Biochemist: Which surface of the bacterial glycine cleavage system transcriptional activator does this 77-residue minibinder cover?

The target: MPLRWRFVAQHVDIGVRYGTGSWPGLTAVKLMGAKMHPVCSPKLLHKQGRLQKPNGQARETLIHGLSMDSHTDFPTWDIWPQKSGVTGVATNRGMRINNSAAVLQAAIQGHGIALARSVIASDDLATGRLVRLFPKITFASPLAYYVVYRADCSGMPKLVAFRDWLLNEATASARKRPH

The starting binder: MVRIEDVDPDEDLQAIFELDFSGVDPDDPEDLRRAFLRDLRKQFEYRRELSRFEEYRGYYERFLRFYRFFFRVFGPR

Structure prediction before any mutation:
């Protein structure tokens, strides 16, 4: 079920790609990081205050996203106890869902705690359908969003202007959104 | 028909912008914004049309979240 985007070699094309920053024949400049956060429904958070501390997490269902299994360094719930210091969490149990949007929908419905990429969850966080848990704990990802273009196009003035505009807007936006 | 290619699930937010720079003043940030948003809308509309087919609905749903985020970052102030 693949969908692949390609650069058209004869046009001035810029892409935004999520990945490690290395694509043959392309120049890649980091546009924004891909931080991950534990999230849940406000209903689950308010249900007796159990999720105020990481150890309270042991009583709640984990929602596992399977869409990232191809990346060994991508953060999953398996590394959560090491990152958080929480003990007694059975990270081998919980719901398993292979669609990242469906993971967030299950969390919105109060079925458990999900580990969410900030870009995909941003609308739900802004509207309050999801809330961040443990805001001082953030999972860094080796993956990020990059502006990409053909390496042989690096000298084109309009491409450079557009790339720089993208980078400046992303930086300005990041200063307004303290995640 | 639009060709579907291999997509890494972690790359579900990637987009390729085929910008038409004709008539764009590279020193005018509002021209650059309009060009970007015009293409971002094309990317959204393309995937929305594909979503009538069940096998593409998941890609549309992920791109919708990407579209909303990028419109918030790069859209009109």
């Amino acid at each position: 079920m693949p969908l692949r985007w390609r650069f058209v070699a004869q046009h001035v094309d810029i892409g935004v790609r999520y990945g490690t920053g290395s694509w043959p024949g392309l120049t890649a400049v980091k546009l924004m990081g891909a931080k991950m956060h534990p999230v849940c429904s406000p209903k689950l958070l308010h249900k007796q205050g159990r999720l105020q501390k990481p150890n309270g997490q042991a009583r709640e269902t984990l929602i596992h996203g399977l869409s990232m299994d191809s990346h060994t360094d991508f953060p999953t719930w398996d590394i959560w106890p090491q990152k958080s210091g929480v003990t007694g969490v059975a990270t081998n149990r919980g719901m398993r869902i292979n669609n990242s949007a469906a993971v967030l929908q299950a969390a919105i419905q109060g079925h458990g705690i999900a580990l969410a990429r900030s870009v995909i969850a941003s609308d739900d966080l802004a509207t309050g359908r999801l809330v961040r848990l443990f805001p001082k704990i953030t999972f860094a990802s080796p993956l990020a969003y990059y502006v990409v273009y053909r390496a042989d196009c690096s000298g084109m003035p309009k491409l450079v202007a557009f790339r720089d505009w993208l980078l400046n807007e992303a930086t300005a936006s990041a200063r307004k959104r303290p995640h | 028909m639009v060709r579907i290619e291999d997509v890494d699930p972690d790359e579900d937010l990637q987009a390729i912008f085929e910008l038409d720079f004709s008539g764009v003043d590279p020193d005018d940030p509002e021209d650059l914004r309009r060009a970007f948003l015009r293409d971002l809308r094309k990317q959204f509309e393309y995937r929305r049309e594909l979503s009538r087919f069940e096998e593409y609905r998941g890609y549309y749903e992920r791109f919708l979240r990407f579209y909303r985020f990028f419109f918030r970052v790069f859209g009109p102030r």

Structural biologist: It lies along the target strand carrying Ile14 and Val16, covers a hydrophobic helix face at Phe162, Trp165 and Leu166, and reaches the partly charged stretch from Arg117 to Asp124. Structures and binding changes alike are computed, not measured, and reflect how a prediction rates each variant's interface.

Biochemist: Each trial edits the incumbent, the best binder so far. Binder Phe17 touches target Ile14 and Val16, and binder Leu19 touches target Phe162. Which way does affinity move with p.Phe17Ala and p.Leu19Val?

Structural biologist: Upward, in the prediction, so both are kept. The binder shifts: its Ala17 makes a backbone hydrogen bond with target Val16, and its Val19 pairs with target Asp13 and Ile14. Better strand pairing may explain the gain, though neither edit is isolated.

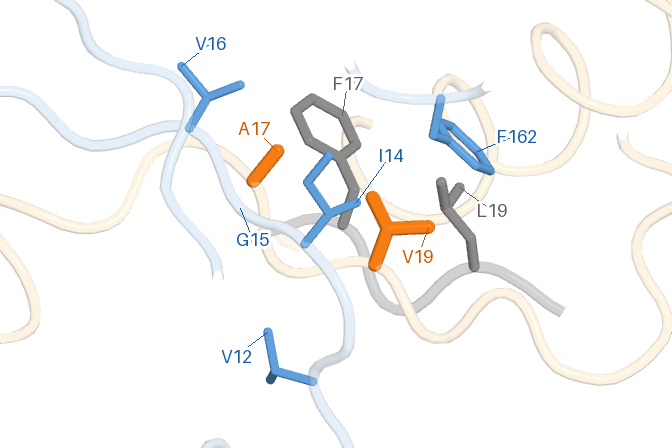
Edits p.Phe17Ala and p.Leu19Val, old side chains gray and new orange, with target Ile14, Val16 and Phe162 in blue. Throughout, dashed lines are the polar contacts of just the one model drawn; only those that persist from model to model count as bonds in the text.

Biochemist: Binder Phe21 sits among target Ile14, Leu159 and Phe162, and binder Arg62 lies near target Arg117. Do p.Phe21Leu and p.Arg62Glu strengthen the hold?

Structural biologist: Yes, predicted binding strengthens, and both carry forward. Leu21 occupies the same pocket, while Glu62 forms a salt bridge with target Arg117 and a hydrogen bond with Ser100. Replacing repulsion with attraction plausibly helps, but either edit could be responsible.

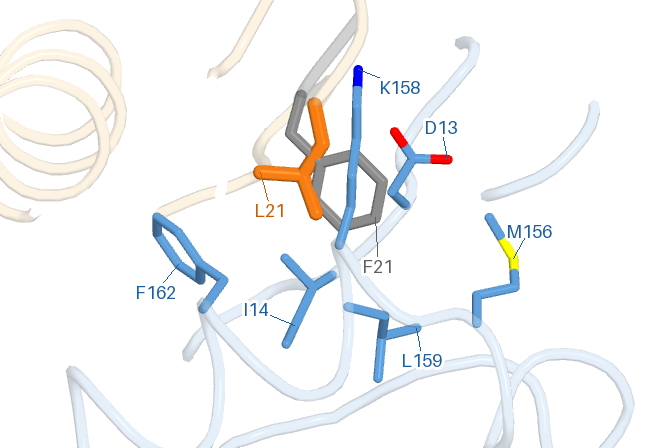
Edit p.Phe21Leu among target Ile14, Leu159 and Phe162.

Biochemist: Binder Glu62 holds that bridge, and binder Phe74 rests on target Trp165 and Leu166. Is the variant with p.Glu62Thr and p.Phe74Trp a poorer binder?

Structural biologist: No, it is modelled as equivalent, so the incumbent stays. Thr62 loses the bridge but bonds to the backbone of target Ala101, and Trp74 reaches target Ala170. Losses and gains may cancel.

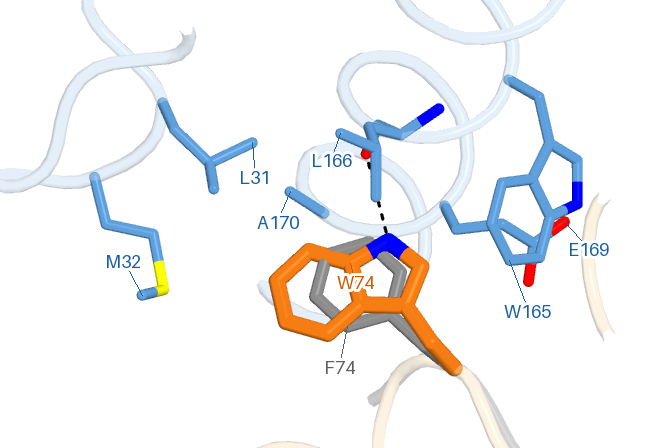
Edit p.Phe74Trp with target Trp165, Leu166 and Ala170.

Biochemist: Binder Ser22 grazes target Asp13 and Lys158, and binder Pro26 leans on that lysine. Where does affinity go with p.Ser22Glu and p.Pro26Tyr?

Structural biologist: Predicted affinity stays put. Glu22 remains peripheral, and Tyr26 adds target Pro157 and Ala161, perhaps offset by the loop losing backbone hydrogen bonds to target Lys158.

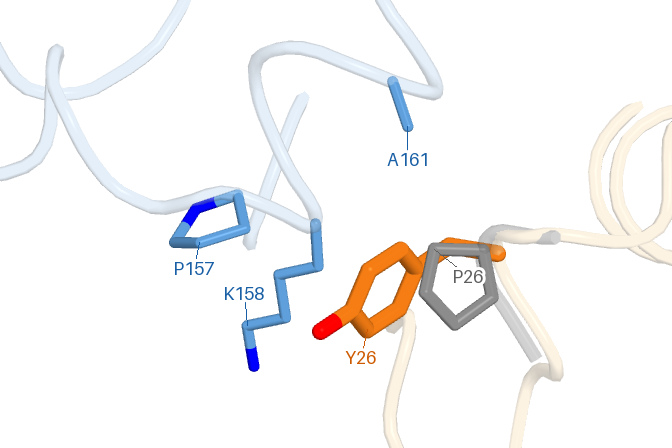
Edit p.Pro26Tyr with target Pro157, Lys158 and Ala161.

Biochemist: Binder Ala35 only just reaches target Phe162. Does p.Ala35Ile tighten binding?

Structural biologist: No, computed binding stays roughly where it was. Ile35 does meet the ring, but other binder residues already cover it, which may leave little to gain.

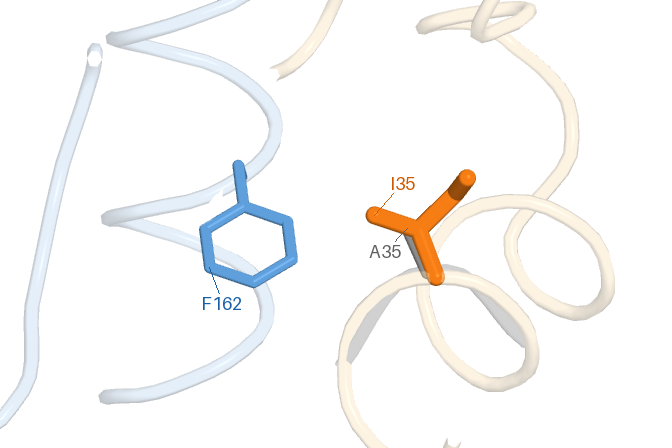
Edit p.Ala35Ile beside target Phe162.

Biochemist: Binder Gly58 skims target Asn99, and binder Phe69 lies against target Met32, Val119 and Ser122. Do p.Gly58Tyr and p.Phe69Leu make a poorer binder?

Structural biologist: Yes, a poorer one in the prediction. Leu69 retains only target Val119, and Tyr58 makes little contact. Losing the broad aromatic surface is a likely cause, though the tyrosine could contribute.

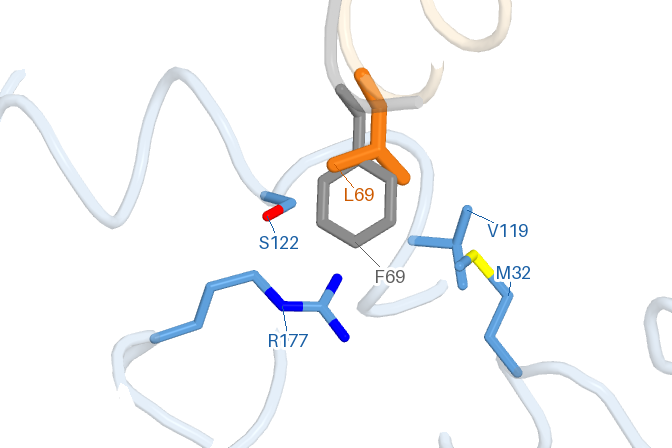
Edit p.Phe69Leu with target Met32, Val119 and Ser122.

Biochemist: Binder Ile16 touches target Val16 and Arg17, and binder Asp20 sits near the like-charged target Asp13. How does affinity move with p.Ile16Leu and p.Asp20Lys?

Structural biologist: It is predicted to hold level. Leu16 keeps the backbone pairing and touches target Tyr18 and Tyr145, while Lys20 meets target His11. The repulsion between the aspartates may cost little.

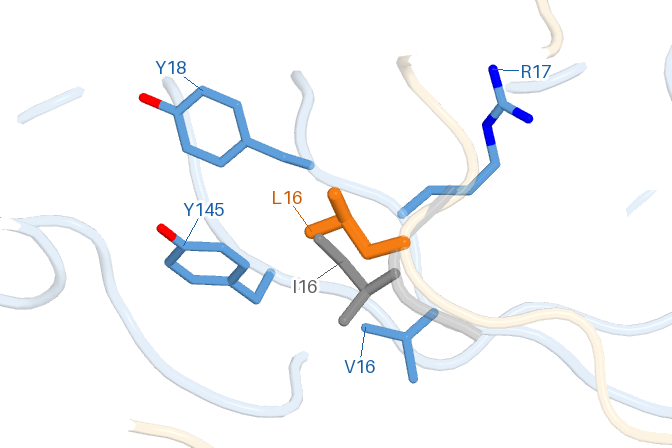
Edit p.Ile16Leu with target Val16, Arg17, Tyr18 and Tyr145.

Biochemist: Binder Leu21 fills its hydrophobic pocket, and binder Arg72 bonds with target Ser122 and Asp123. Do p.Leu21Arg and p.Arg72His strengthen the grip?

Structural biologist: No, modelled binding gets weaker. Arg21 forms a salt bridge with target Asp13 but brings charge to a greasy site, and His72 trades both partners for target Arg177. Either could account for the loss.

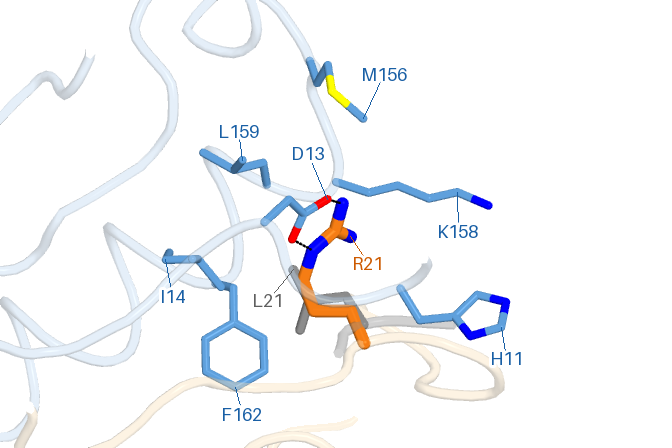
Edit p.Leu21Arg with target Asp13, Ile14, Leu159 and Phe162.

Biochemist: Binder Pro29 brushes target Trp165. Is the p.Pro29Trp variant poorer than the incumbent?

Structural biologist: No, it is expected to bind equivalently. Even tryptophan hardly reaches the target, so this position probably lies too far out to matter.

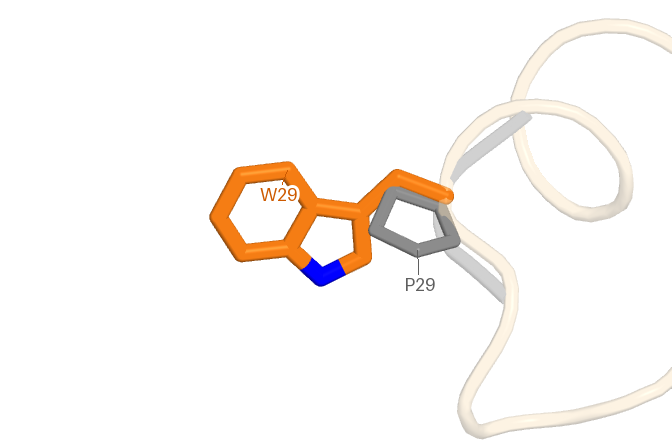
Edit p.Pro29Trp, with no target residue near enough to draw.

Biochemist: Binder Glu18 pairs with target Arg6 and Arg17, and binder Arg72 with target Asp123. Which direction does affinity take with p.Glu18Val and p.Arg72Met?

Structural biologist: Neither, as computed. Val18 rests on target Trp5, and Met72 on target Arg177. The lost salt bridges seem replaceable, perhaps because the new packing compensates.

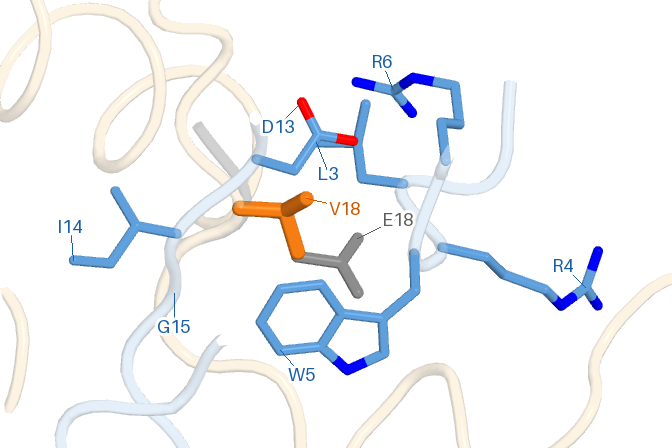
Edit p.Glu18Val with target Trp5 and Arg6.

Biochemist: Binder Leu21 contacts target Ile14 and Phe162, and binder Phe74 contacts target Trp165 and Leu166. Do p.Leu21Lys and p.Phe74Trp improve the hold?

Structural biologist: No, predicted binding gets far weaker. The binder shifts, Lys21 leaves the pocket and approaches the positive target Arg150, and Trp74 finds no lasting contact. Since Trp74 is tolerated alongside Thr62, suspicion falls on the lysine, whose charge is costly to bury.

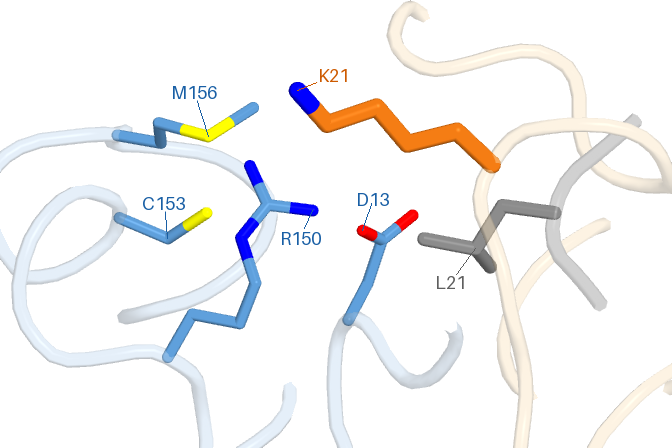
Edit p.Leu21Lys with target Asp13 and Arg150, the old binder overlaid on the new pose.

Biochemist: Binder Leu21 sits in that same pocket, while binder Arg33 lies on target Trp165 and pairs with Glu169. Do p.Leu21His and p.Arg33Tyr give a poorer binder?

Structural biologist: Yes, a far poorer one by prediction. The binder cannot be placed reliably, so there are no new contacts to interpret. A polar ring may suit the pocket badly, but losing Arg33 could also matter.

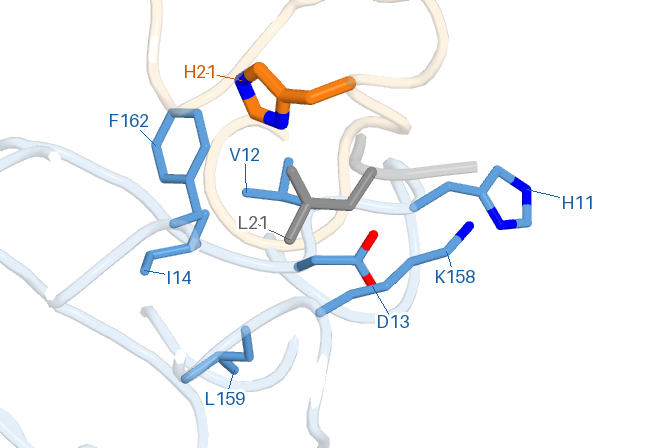
Edit p.Leu21His with target Ile14, Leu159 and Phe162, the variant overlaid on the earlier design's pose.

Biochemist: Binder Phe66 presses against target Val119, Ile120 and Tyr145. Which way does affinity go with p.Phe66Ile?

Structural biologist: Upward, as modelled, and this becomes the incumbent. Ile66 only grazes target Ile120 and Tyr145, so its own contacts don't explain the gain. Binder Ile16 now reaches target Tyr145, and binder Phe70 target Val16, suggesting that the smaller residue lets its neighbours settle.

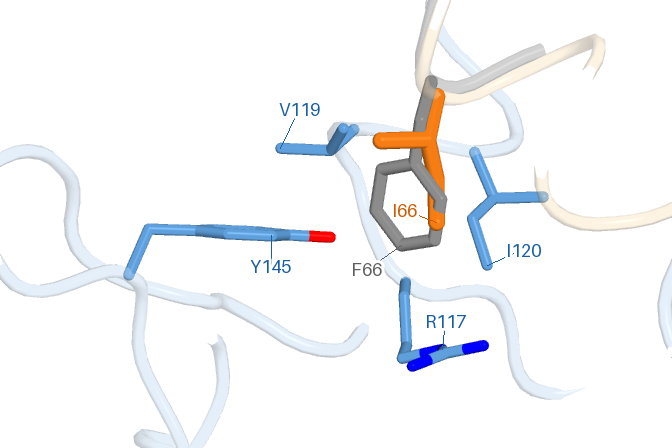
Edit p.Phe66Ile with target Val119, Ile120 and Tyr145.

Biochemist: Binder Gln14 hydrogen-bonds to target Arg17 and Tyr18, and binder Ala17 to target Val16. Do p.Gln14Asp and p.Ala17Met strengthen binding?

Structural biologist: No, predicted binding is about unchanged. Asp14 loses the arginine contact, and Met17 adds packing on target Gly15, Val16 and Phe162. Both keep their backbone pairing, which may be what counts here.

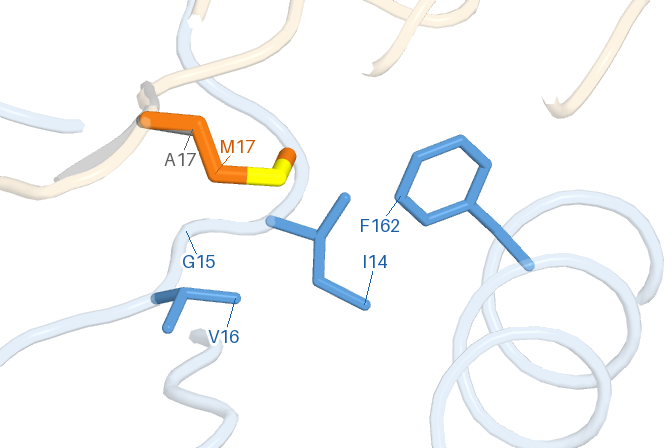
Edit p.Ala17Met with target Gly15, Val16 and Phe162.

Biochemist: Binder Glu11 forms a salt bridge with target Arg17, and binder Asp20 still neighbours target Asp13. Is the variant with p.Glu11Trp and p.Asp20Thr poorer?

Structural biologist: No, it is computed to be equivalent. Trp11 spreads over target Leu3, Phe7 and Trp23, and Thr20 bonds to the backbone of target His11. These gains may merely repay the lost bridge.

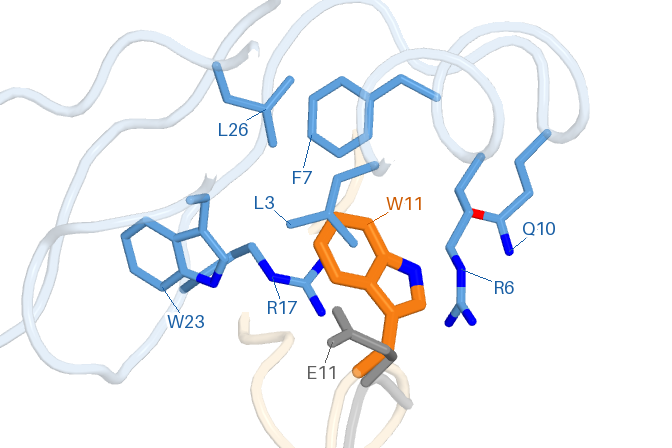
Edit p.Glu11Trp with target Leu3, Phe7, Arg17 and Trp23.

Biochemist: Binder Ala17 pairs with target Val16, and binder Phe36 covers target Phe162, Trp165 and Leu166. Where do p.Ala17Ile and p.Phe36His take affinity?

Structural biologist: Nowhere, in the prediction. Ile17 adds packing much as methionine does, while His36 keeps both aromatic partners but loses target Leu166. The effects may be small or may balance.

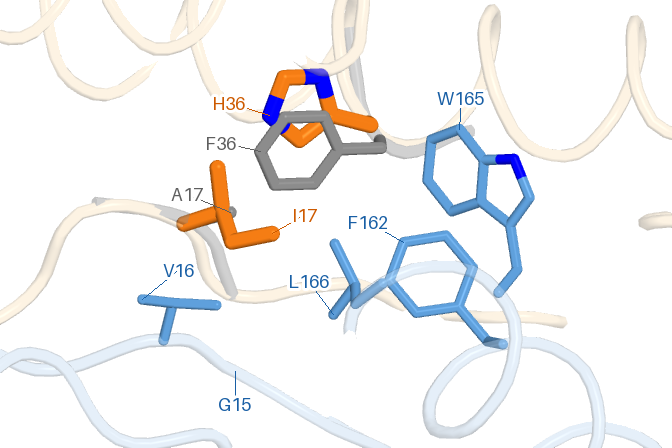
Edits p.Ala17Ile and p.Phe36His with target Val16, Phe162, Trp165 and Leu166.

Biochemist: Binder Glu11 and Asp12 pair with target Arg17 and Arg6, respectively. Do p.Glu11Tyr and p.Asp12Glu strengthen the hold?

Structural biologist: No, modelled binding stays about level. Glu12 preserves its bridge, and Tyr11 lies along target Arg4, Trp5 and Arg6, apparently another even exchange of charge pairing for packing.

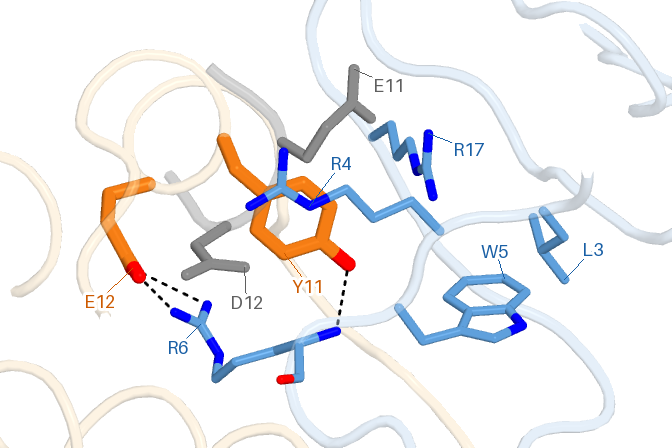
Edits p.Glu11Tyr and p.Asp12Glu with target Arg4, Trp5, Arg6 and Arg17.

Biochemist: Which design ranks best overall?

Structural biologist: The one carrying p.Phe17Ala, p.Leu19Val, p.Phe21Leu, p.Arg62Glu and p.Phe66Ile. It is predicted to bind far better than the start, with a confidently modelled interface.

Its sequence: MVRIEDVDPDEDLQAIAEVDLSGVDPDDPEDLRRAFLRDLRKQFEYRRELSRFEEYRGYYEEFLRIYRFFFRVFGPR

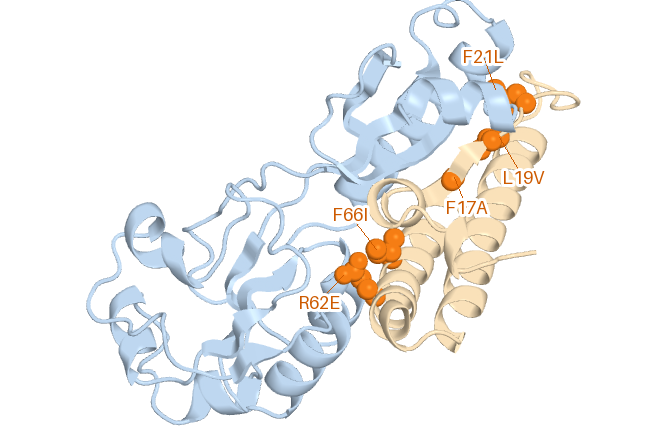
The final complex, target pale blue and binder pale orange, with side chains that differ from the start as orange spheres.

Biochemist: What does this target want from a binder?

Structural biologist: The predictions favor backbone pairing between binder positions 14 to 19 and the target strand, with valine at 19 and alanine sufficient at 17. They favor leucine at 21, in the target's Ile14, Leu159 and Phe162 pocket. Binder Phe36 and Phe74 cover the hydrophobic helix face, binder Phe69 covers target Met32 and Val119, and isoleucine is preferred to phenylalanine at 66, the only gain traced to a single edit. Near target Arg117, an acidic or small polar residue suits binder position 62.

They argue against charged or polar residues at 21, a smaller side chain at 69 and positive charge at 62, although each warning rests on paired edits. Extra bulk at binder positions 11, 26, 29 and 35 brings no evident gain in predicted binding.